Minibinder variants against an ester cyclase

The target was an ester cyclase from Pseudomonadota, and the sequence used may be a single domain of the protein. The binding site consisted mainly of one helix face and the loops flanking it.

Target sequence: MSVNLSEIYRNYIACLNRQDWPNLGRFVDEDVHYNGAYVGLSGYRNMLAGDFLAIPDLRFDISLLICQPPHVASRLQFDCTPKGMLFGMPVNGRRVQFSENVFYEFRDARIRSVWSIIDKAAIAAQL

Starting 73-residue minibinder: SDEEKRRYVREAERALERLKERLEANPAYEGDAEFVEMMLESVREAIEKHPGDPARLYEVVKALADRVIERFF

Computed backbone of the complex, before any changes:
Amino acid sequence: MSVNLSEIYRNYIACLNRQDWPNLGRFVDEDVHYNGAYVGLSGYRNMLAGDFLAIPDLRFDISLLICQPPHVASRLQFDCTPKGMLFGMPVNGRRVQFSENVFYEFRDARIRSVWSIIDKAAIAAQL
Amino acid sequence: SDEEKRRYVREAERALERLKERLEANPAYEGDAEFVEMMLESVREAIEKHPGDPARLYEVVKALADRVIERFF
């Protein structure tokens, strides 16, 4: 198997940044789990699409990427302007910067599991 | 039980509908209302996709509801 998870992951992030929802299934398994819960591809897509509706200038920027098949670990940086609430905080159009640390497990070259934690304290400190 | 799971799903859908209505009442929360509408659409899709599987339906809807809770609380 000649799978390059680093390349696949970068293409997945590009797909998100283009909001290319019809093609998300190229990178995400039909039965994907998020933070230990089954959401499936359609649930995962709708969560992400909802994020872009709430934060129109949302952009995923990879600041650290570690790949050891079947796993990927990524640190994502955000510099964006949420319209209203974010993580229980009234950001209300202020520009904020924060990070997300994510572990992924791949199956058949598609994301099967996602474990995510966001640095909410960084957001709180900016408000 | 299967009945408890189906009750949770109905209650979650109603709670999301009420939340969306509250958010729509204030233009400052338009993006938040759109996020909730997307989650509500996902709940409805799950109901259609898993009609004979209350355990899977509950799991999906609980994950969606928990996402909404994380967003606002």

All structures and binding effects described here were computed, not measured.

In the starting model, binder helix 2 lay along the target helix from Asn46 to Leu53, and binder Asp32 reached the target loop at Gly84 and Met85. Binder helix 3 ran from target Tyr38, past Met47 and Asp51, to the same loop. Each variant was compared with its parent, the best design up to that point.

1. The p.Glu59Lys variant was compared with the starting design, and its predicted binding was judged far worse. Glu59, in binder helix 3, had rested against target Tyr38 and hydrogen-bonded to its backbone. With lysine, the binder could not be placed reliably. Lysine reverses the charge and cannot accept a hydrogen bond, so an anchor was probably lost. Glu59 was kept.

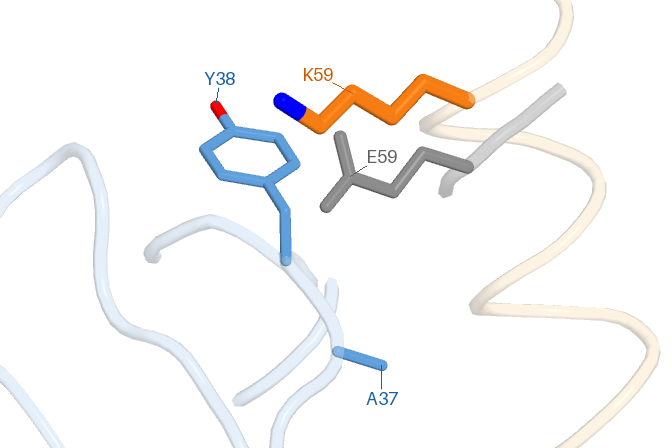
Close-up of p.Glu59Lys, with the old side chain in gray, the new one in orange, and target Ala37 and Tyr38 in blue. These views use one predicted model apiece and draw its polar contacts as dashes; the text goes by what most predictions agree on, which may be fewer bonds.

2. As for p.Phe72Tyr, the binder ended up binding worse in the prediction. Both rings, near the end of binder helix 3, lay against target Met85, and binder Phe35 gained a contact with target Asp51. The contacts did not explain the decline, though an added hydroxyl may be unwelcome beside a nonpolar methionine. The parent was unchanged.

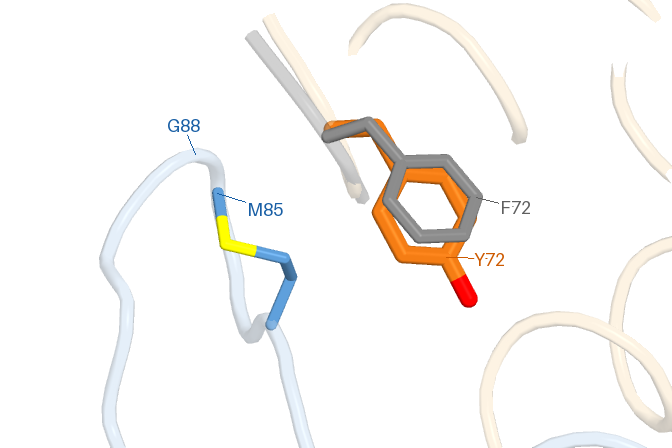
The p.Phe72Tyr mutation beside target Met85 and Gly88.

3. Our model suggested that p.Asp32Asn enhanced recognition of the target. Like aspartate, asparagine in binder helix 2 touched target Gly84 and Met85 and hydrogen-bonded to the Met85 backbone. Binder Tyr29 also came into contact with target Gly84. A neutral amide is easier to shield from water than a carboxylate, which may explain the gain. This variant became the parent.

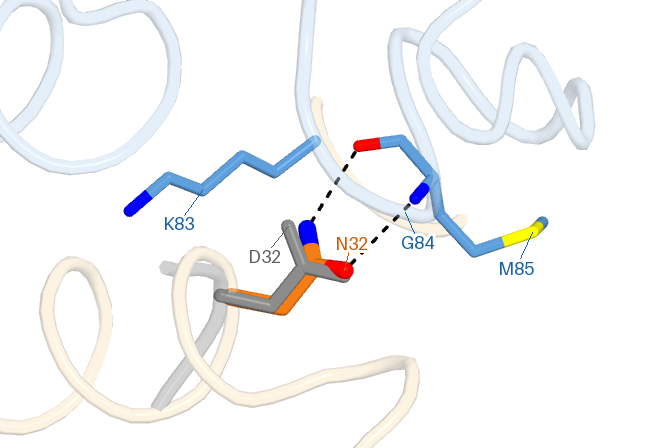
The p.Asp32Asn mutation with target Lys83, Gly84 and Met85.

4. The sequence containing p.Ser42Val was predicted to bind the target far more tightly. Serine in binder helix 2 had hydrogen-bonded to target Asn46, whereas valine fitted against both Gly43 and Asn46. Target Asn46 also lost its bond to binder Glu45, but gained bonds to binder Glu41 and the Met38 backbone. Farther away, binder Phe35 met target Asp51 and binder Arg71 left target Leu86. A compact nonpolar group probably suited the hollow left by glycine on the target helix. Val42 was carried forward.

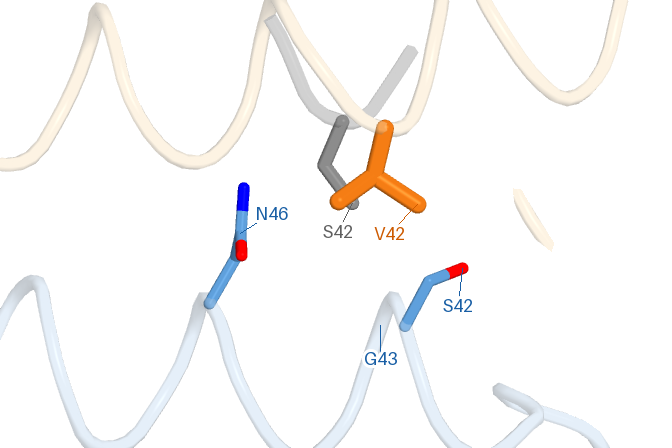
The binder's p.Ser42Val mutation facing target Ser42, Gly43 and Asn46.

5. With p.Glu59Met in place, the binder was expected to bind the target far worse. Glutamate's hydrogen bond and packing at target Tyr38 gave way to a complex with no dependable arrangement. Since neutral methionine fared poorly, as lysine had, the missing carboxylate seemed a likelier cause than positive charge alone. The mutation was dropped.

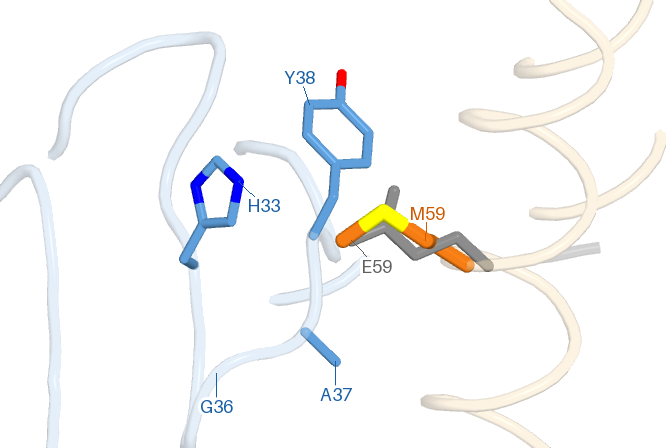
The p.Glu59Met mutation near target His33, Gly36, Ala37 and Tyr38.

6. Introduced into the binder, p.Val42Ile gave a computed affinity that was severely compromised. Isoleucine kept valine's contacts with target Gly43 and Asn46 and added target Ser42, but binder Leu64 lost touch with target Met47. The extra carbon may have wedged the surfaces apart, so that a local contact came at the expense of packing elsewhere. Val42 stayed.

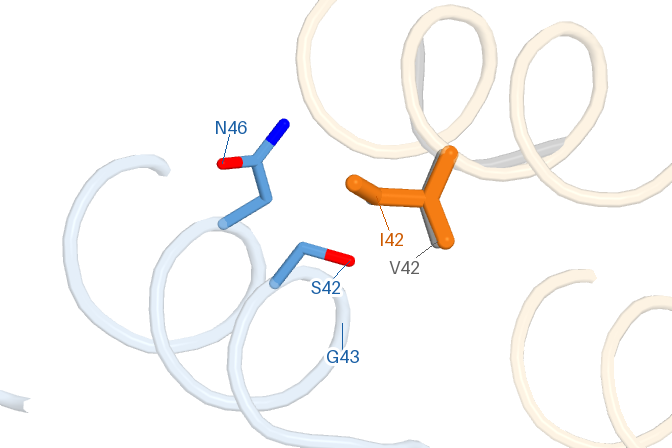
The p.Val42Ile mutation with target Ser42, Gly43 and Asn46.

7. The p.Met38Glu variant was assessed against the parent, and its modelled binding was far worse. Met38, in binder helix 2, had stretched across target Asn46, Gly50 and Leu53, with its backbone bonded to Asn46. The variant yielded no trustworthy binding geometry. Glutamate probably put a charge where the exposed glycine and neighbouring leucine favored a nonpolar cover. Met38 was retained.

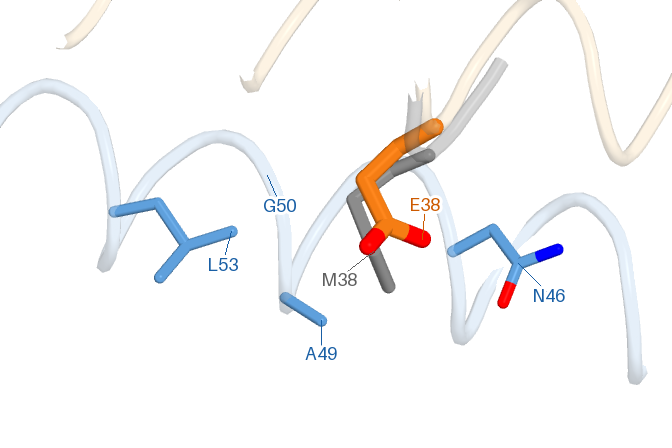
The p.Met38Glu mutation with target Asn46, Ala49, Gly50 and Leu53.

8. As for p.Arg56Glu, the binder ended up with worse predicted binding. Arg56, in binder helix 3, had leaned on target Tyr38, while glutamate found no lasting partner. Binder Glu59 also lost its hold on Tyr38, and binder Met39 left target Asn46. New contacts from binder Phe35 to target Met47 and binder Arg67 to target Tyr34 did not compensate. Repulsion between glutamates a helical turn apart may have disturbed this end of the interface. Arg56 was kept.

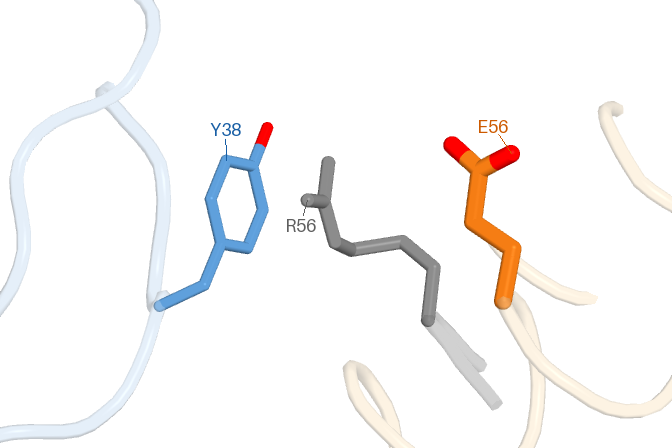
The p.Arg56Glu mutation beside target Tyr38.

9. Our model suggested that p.Val42Leu greatly hindered recognition of the target. Valine had nestled against target Gly43 and Asn46, but leucine left the binder's placement uncertain. Together with isoleucine, this pointed to a size limit, since both are nonpolar and only one carbon larger than valine. The parent stood.

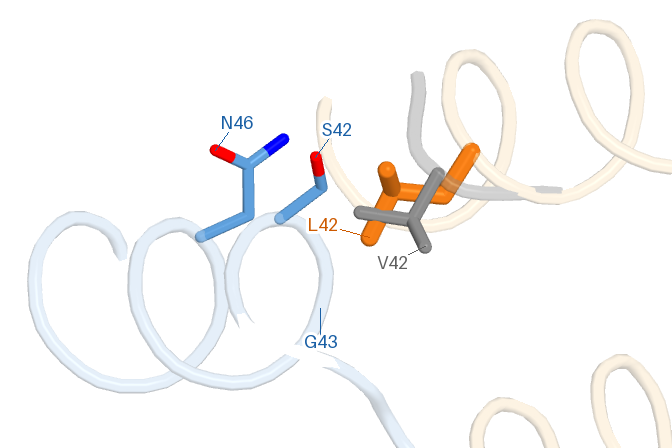
The p.Val42Leu mutation with target Ser42, Gly43 and Asn46.

10. The sequence containing p.Phe35Ala bound the target more tightly in the prediction. Phenylalanine in binder helix 2 had touched target Gly50 and Asp51. Alanine touched only Gly50, and binder Arg67 gained a hydrogen bond to the backbone of target Met47. A methyl group may have let the helices settle together without crowding the charged Asp51. Ala35 joined Asn32 and Val42 in the parent.

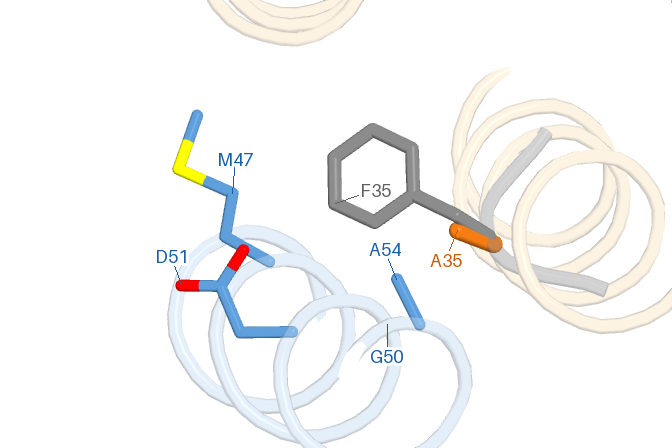
The p.Phe35Ala mutation with target Met47, Gly50, Asp51 and Ala54.

11. With p.Phe72Leu in place, the binder was expected to bind the target better. In this parent, Phe72 only grazed target Met85, Phe87 and Gly88. Leucine settled against Met85, and its backbone hydrogen-bonded to that of Gly88. Binder Asn32 gained packing against target Met85, and binder Arg56 gained a hydrogen bond to target Tyr38. Binder Arg67 traded its hydrogen bonds to target Tyr34 and Met47 for packing against Tyr34, and binder Leu64 left Met47. Leucine probably fitted this loop better than either aromatic ring, and it was carried forward.

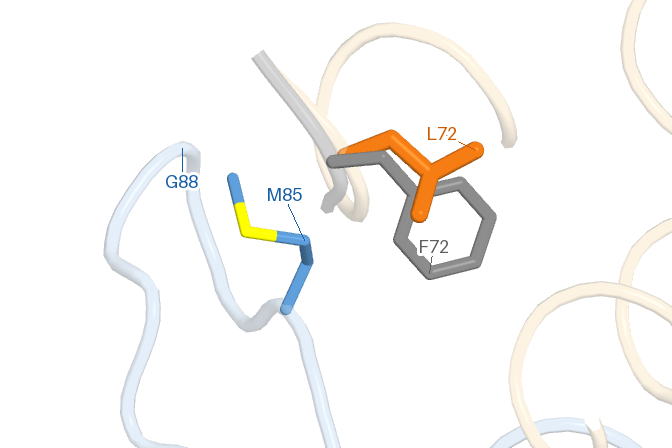
The p.Phe72Leu mutation beside target Met85 and Gly88.

12. Introduced into the binder, p.Tyr29Phe gave a much lower predicted affinity. Tyr29, in a binder loop, had lain against target Gly84 and Met85, whereas phenylalanine made no persistent contact. The residues differ only by a hydroxyl, which presumably helped position the ring, although no hydrogen bond to the target explained how. Tyr29 was retained.

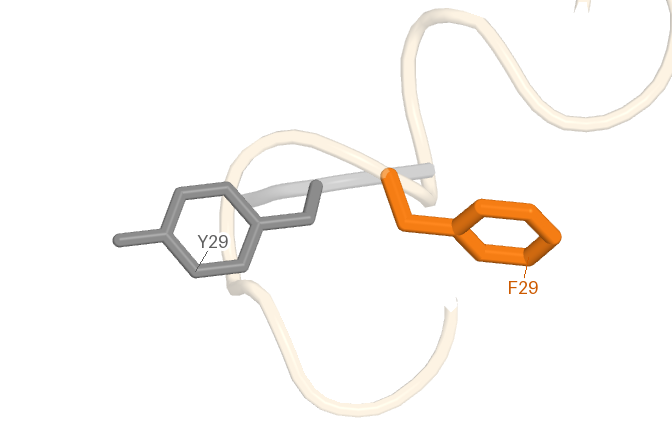
The p.Tyr29Phe mutation, with the parent laid onto the new pose and no target residue near enough to draw.

13. The p.Arg56Glu variant was compared again, now with a parent carrying Ala35 and Leu72, and its predicted binding was judged far worse. Here Arg56 had formed a salt bridge with target Asp31 and both touched and hydrogen-bonded to target Tyr38. With glutamate, no reliable complex emerged. The penalty was probably larger this time because arginine was doing more, and its replacement would face a like charge. The mutation was again dropped.

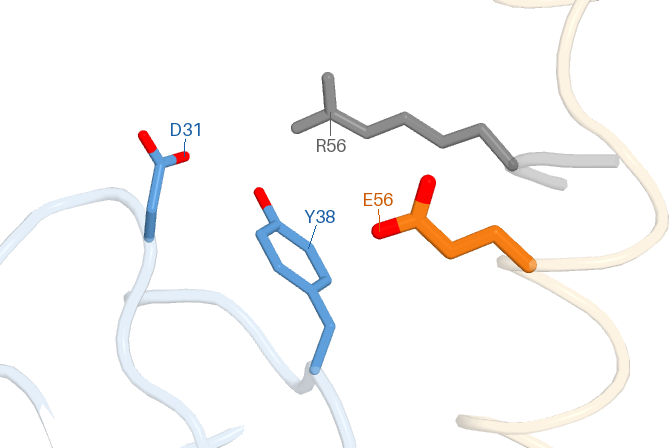
The p.Arg56Glu variant laid onto the parent's pose, with target Asp31 and Tyr38.

14. As for p.Arg71Gln, the binder ended up binding far worse in the model. Arg71, in binder helix 3, had contacted target Met47, formed a salt bridge with Asp51 and shared a backbone hydrogen bond with Phe87. Glutamine held none of these, and the binder shifted, losing the bond from its Arg56 to target Tyr38 and the packing of its Arg67 against target Tyr34. Arginine's reach and charge likely tied the target helix and loop to the binder. Arg71 stayed.

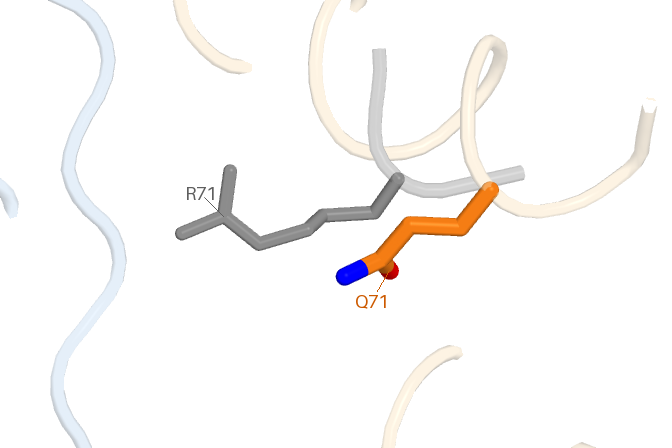
The p.Arg71Gln mutation, with the parent superimposed on the new pose and no target residue within drawing range.

15. Our model suggested that p.Arg56Val strongly hindered recognition of the target. Arginine had engaged target Asp31 and Tyr38, and with valine the binder could not be positioned with confidence. Valine adds no negative charge, so losing the long, positive side chain appeared to be damaging in itself. The parent was unchanged.

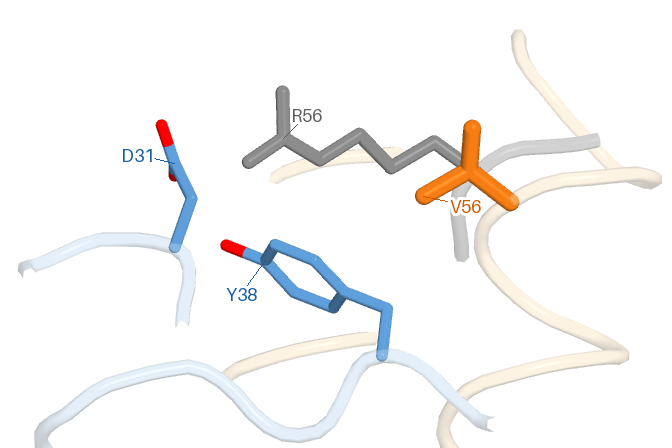
The p.Arg56Val mutation with target Asp31 and Tyr38.

16. The sequence containing p.Ala28Asp was predicted to bind the target far more loosely. Ala28, in the binder loop, had only brushed target Lys83 and Gly84. Aspartate met target Met85, but binder Tyr29 lost Gly84 and Met85, and binder Asn32 lost its packing against Met85. Binder Ala35 gained target Leu53 and Ala54, and binder Met38 gained target Ala49. The larger, charged residue probably disrupted loop contacts that mattered more than these additions. Ala28 was kept.

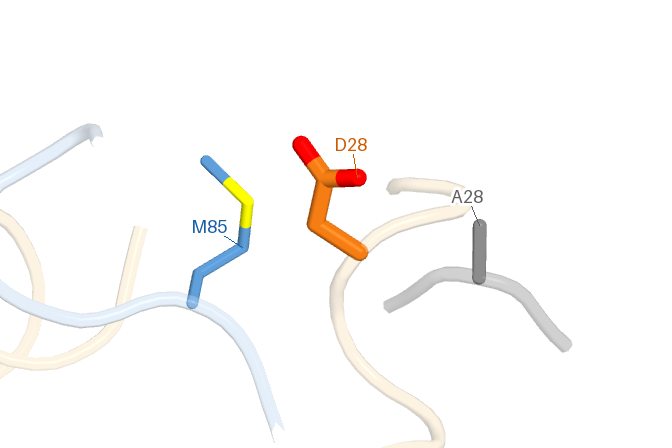
The p.Ala28Asp mutation beside target Met85, with the parent laid onto the new pose.

17. With p.Tyr29Lys in place, the binder was expected to bind the target far worse. Lysine did not sustain tyrosine's contacts with target Gly84 and Met85, and binder Asn32 no longer rested against Met85. Binder Met38 reached target Ala49 and binder Arg71 hydrogen-bonded to target Tyr34, without making up the loss. Neither a plain ring nor a flexible charged chain seemed able to replace tyrosine, which was retained.

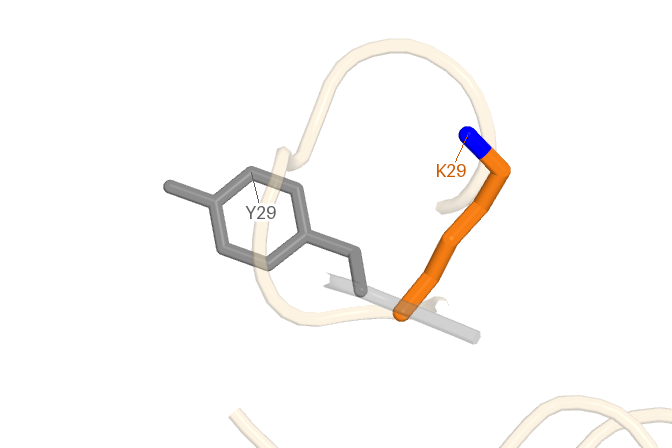
The p.Tyr29Lys mutation, with the parent overlaid on the new pose and no target residue close enough to show.

18. Introduced into the binder, p.Glu70Trp gave a computed affinity that was sharply reduced. Glu70, in binder helix 3, had made only glancing contact with target Tyr34, Phe87 and Lys120, while tryptophan lay against Lys120. The contacts did not account for so large a drop, though attraction to that lysine, a salt bridge partner in the starting model, may have mattered. The mutation was not adopted.

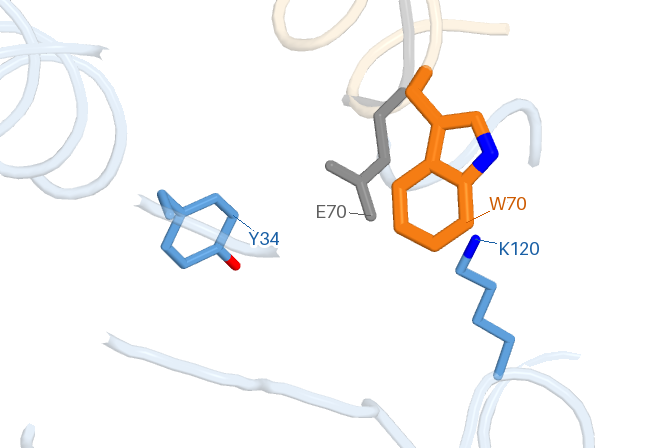
The p.Glu70Trp mutation with target Tyr34 and Lys120.

The best design was variant 11, which carried p.Asp32Asn + p.Phe35Ala + p.Ser42Val + p.Phe72Leu. Its interface was modelled with confidence, and its predicted binding was far better than that of the starting design.

Final sequence: SDEEKRRYVREAERALERLKERLEANPAYEGNAEAVEMMLEVVREAIEKHPGDPARLYEVVKALADRVIERLF

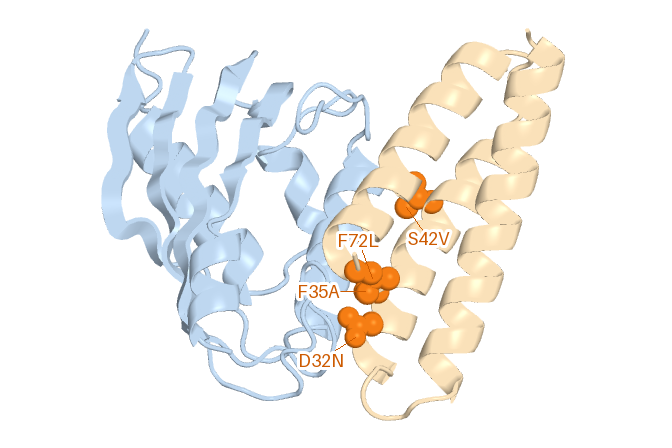
The whole final complex, with the target in pale blue, the binder in pale orange and the side chains that differ from the start as orange spheres.

Against the target helix, the predictions favored nonpolar binder side chains of closely matched size: alanine at 35 over target Gly50, valine at 42 over target Gly43, and methionine at 38 across target Asn46, Gly50 and Leu53. At the target loop around Met85, they favored binder tyrosine at 29, neutral asparagine at 32 and aliphatic leucine at 72. Charged binder residues suited the places where they had partners: Arg56 at target Asp31 and Tyr38, Glu59 at target Tyr38, Arg71 at target Asp51 and, less clearly, Glu70 near target Lys120. Binder Glu34, Met39, Val60, Leu64 and Arg67 also lined the interface but were not varied. The predictions argued against anything larger than valine at 42, aromatic rings at 35, 70 or 72, acidic residues at 28, 32 or 38, and replacing binder Tyr29, Arg56, Glu59 or Arg71.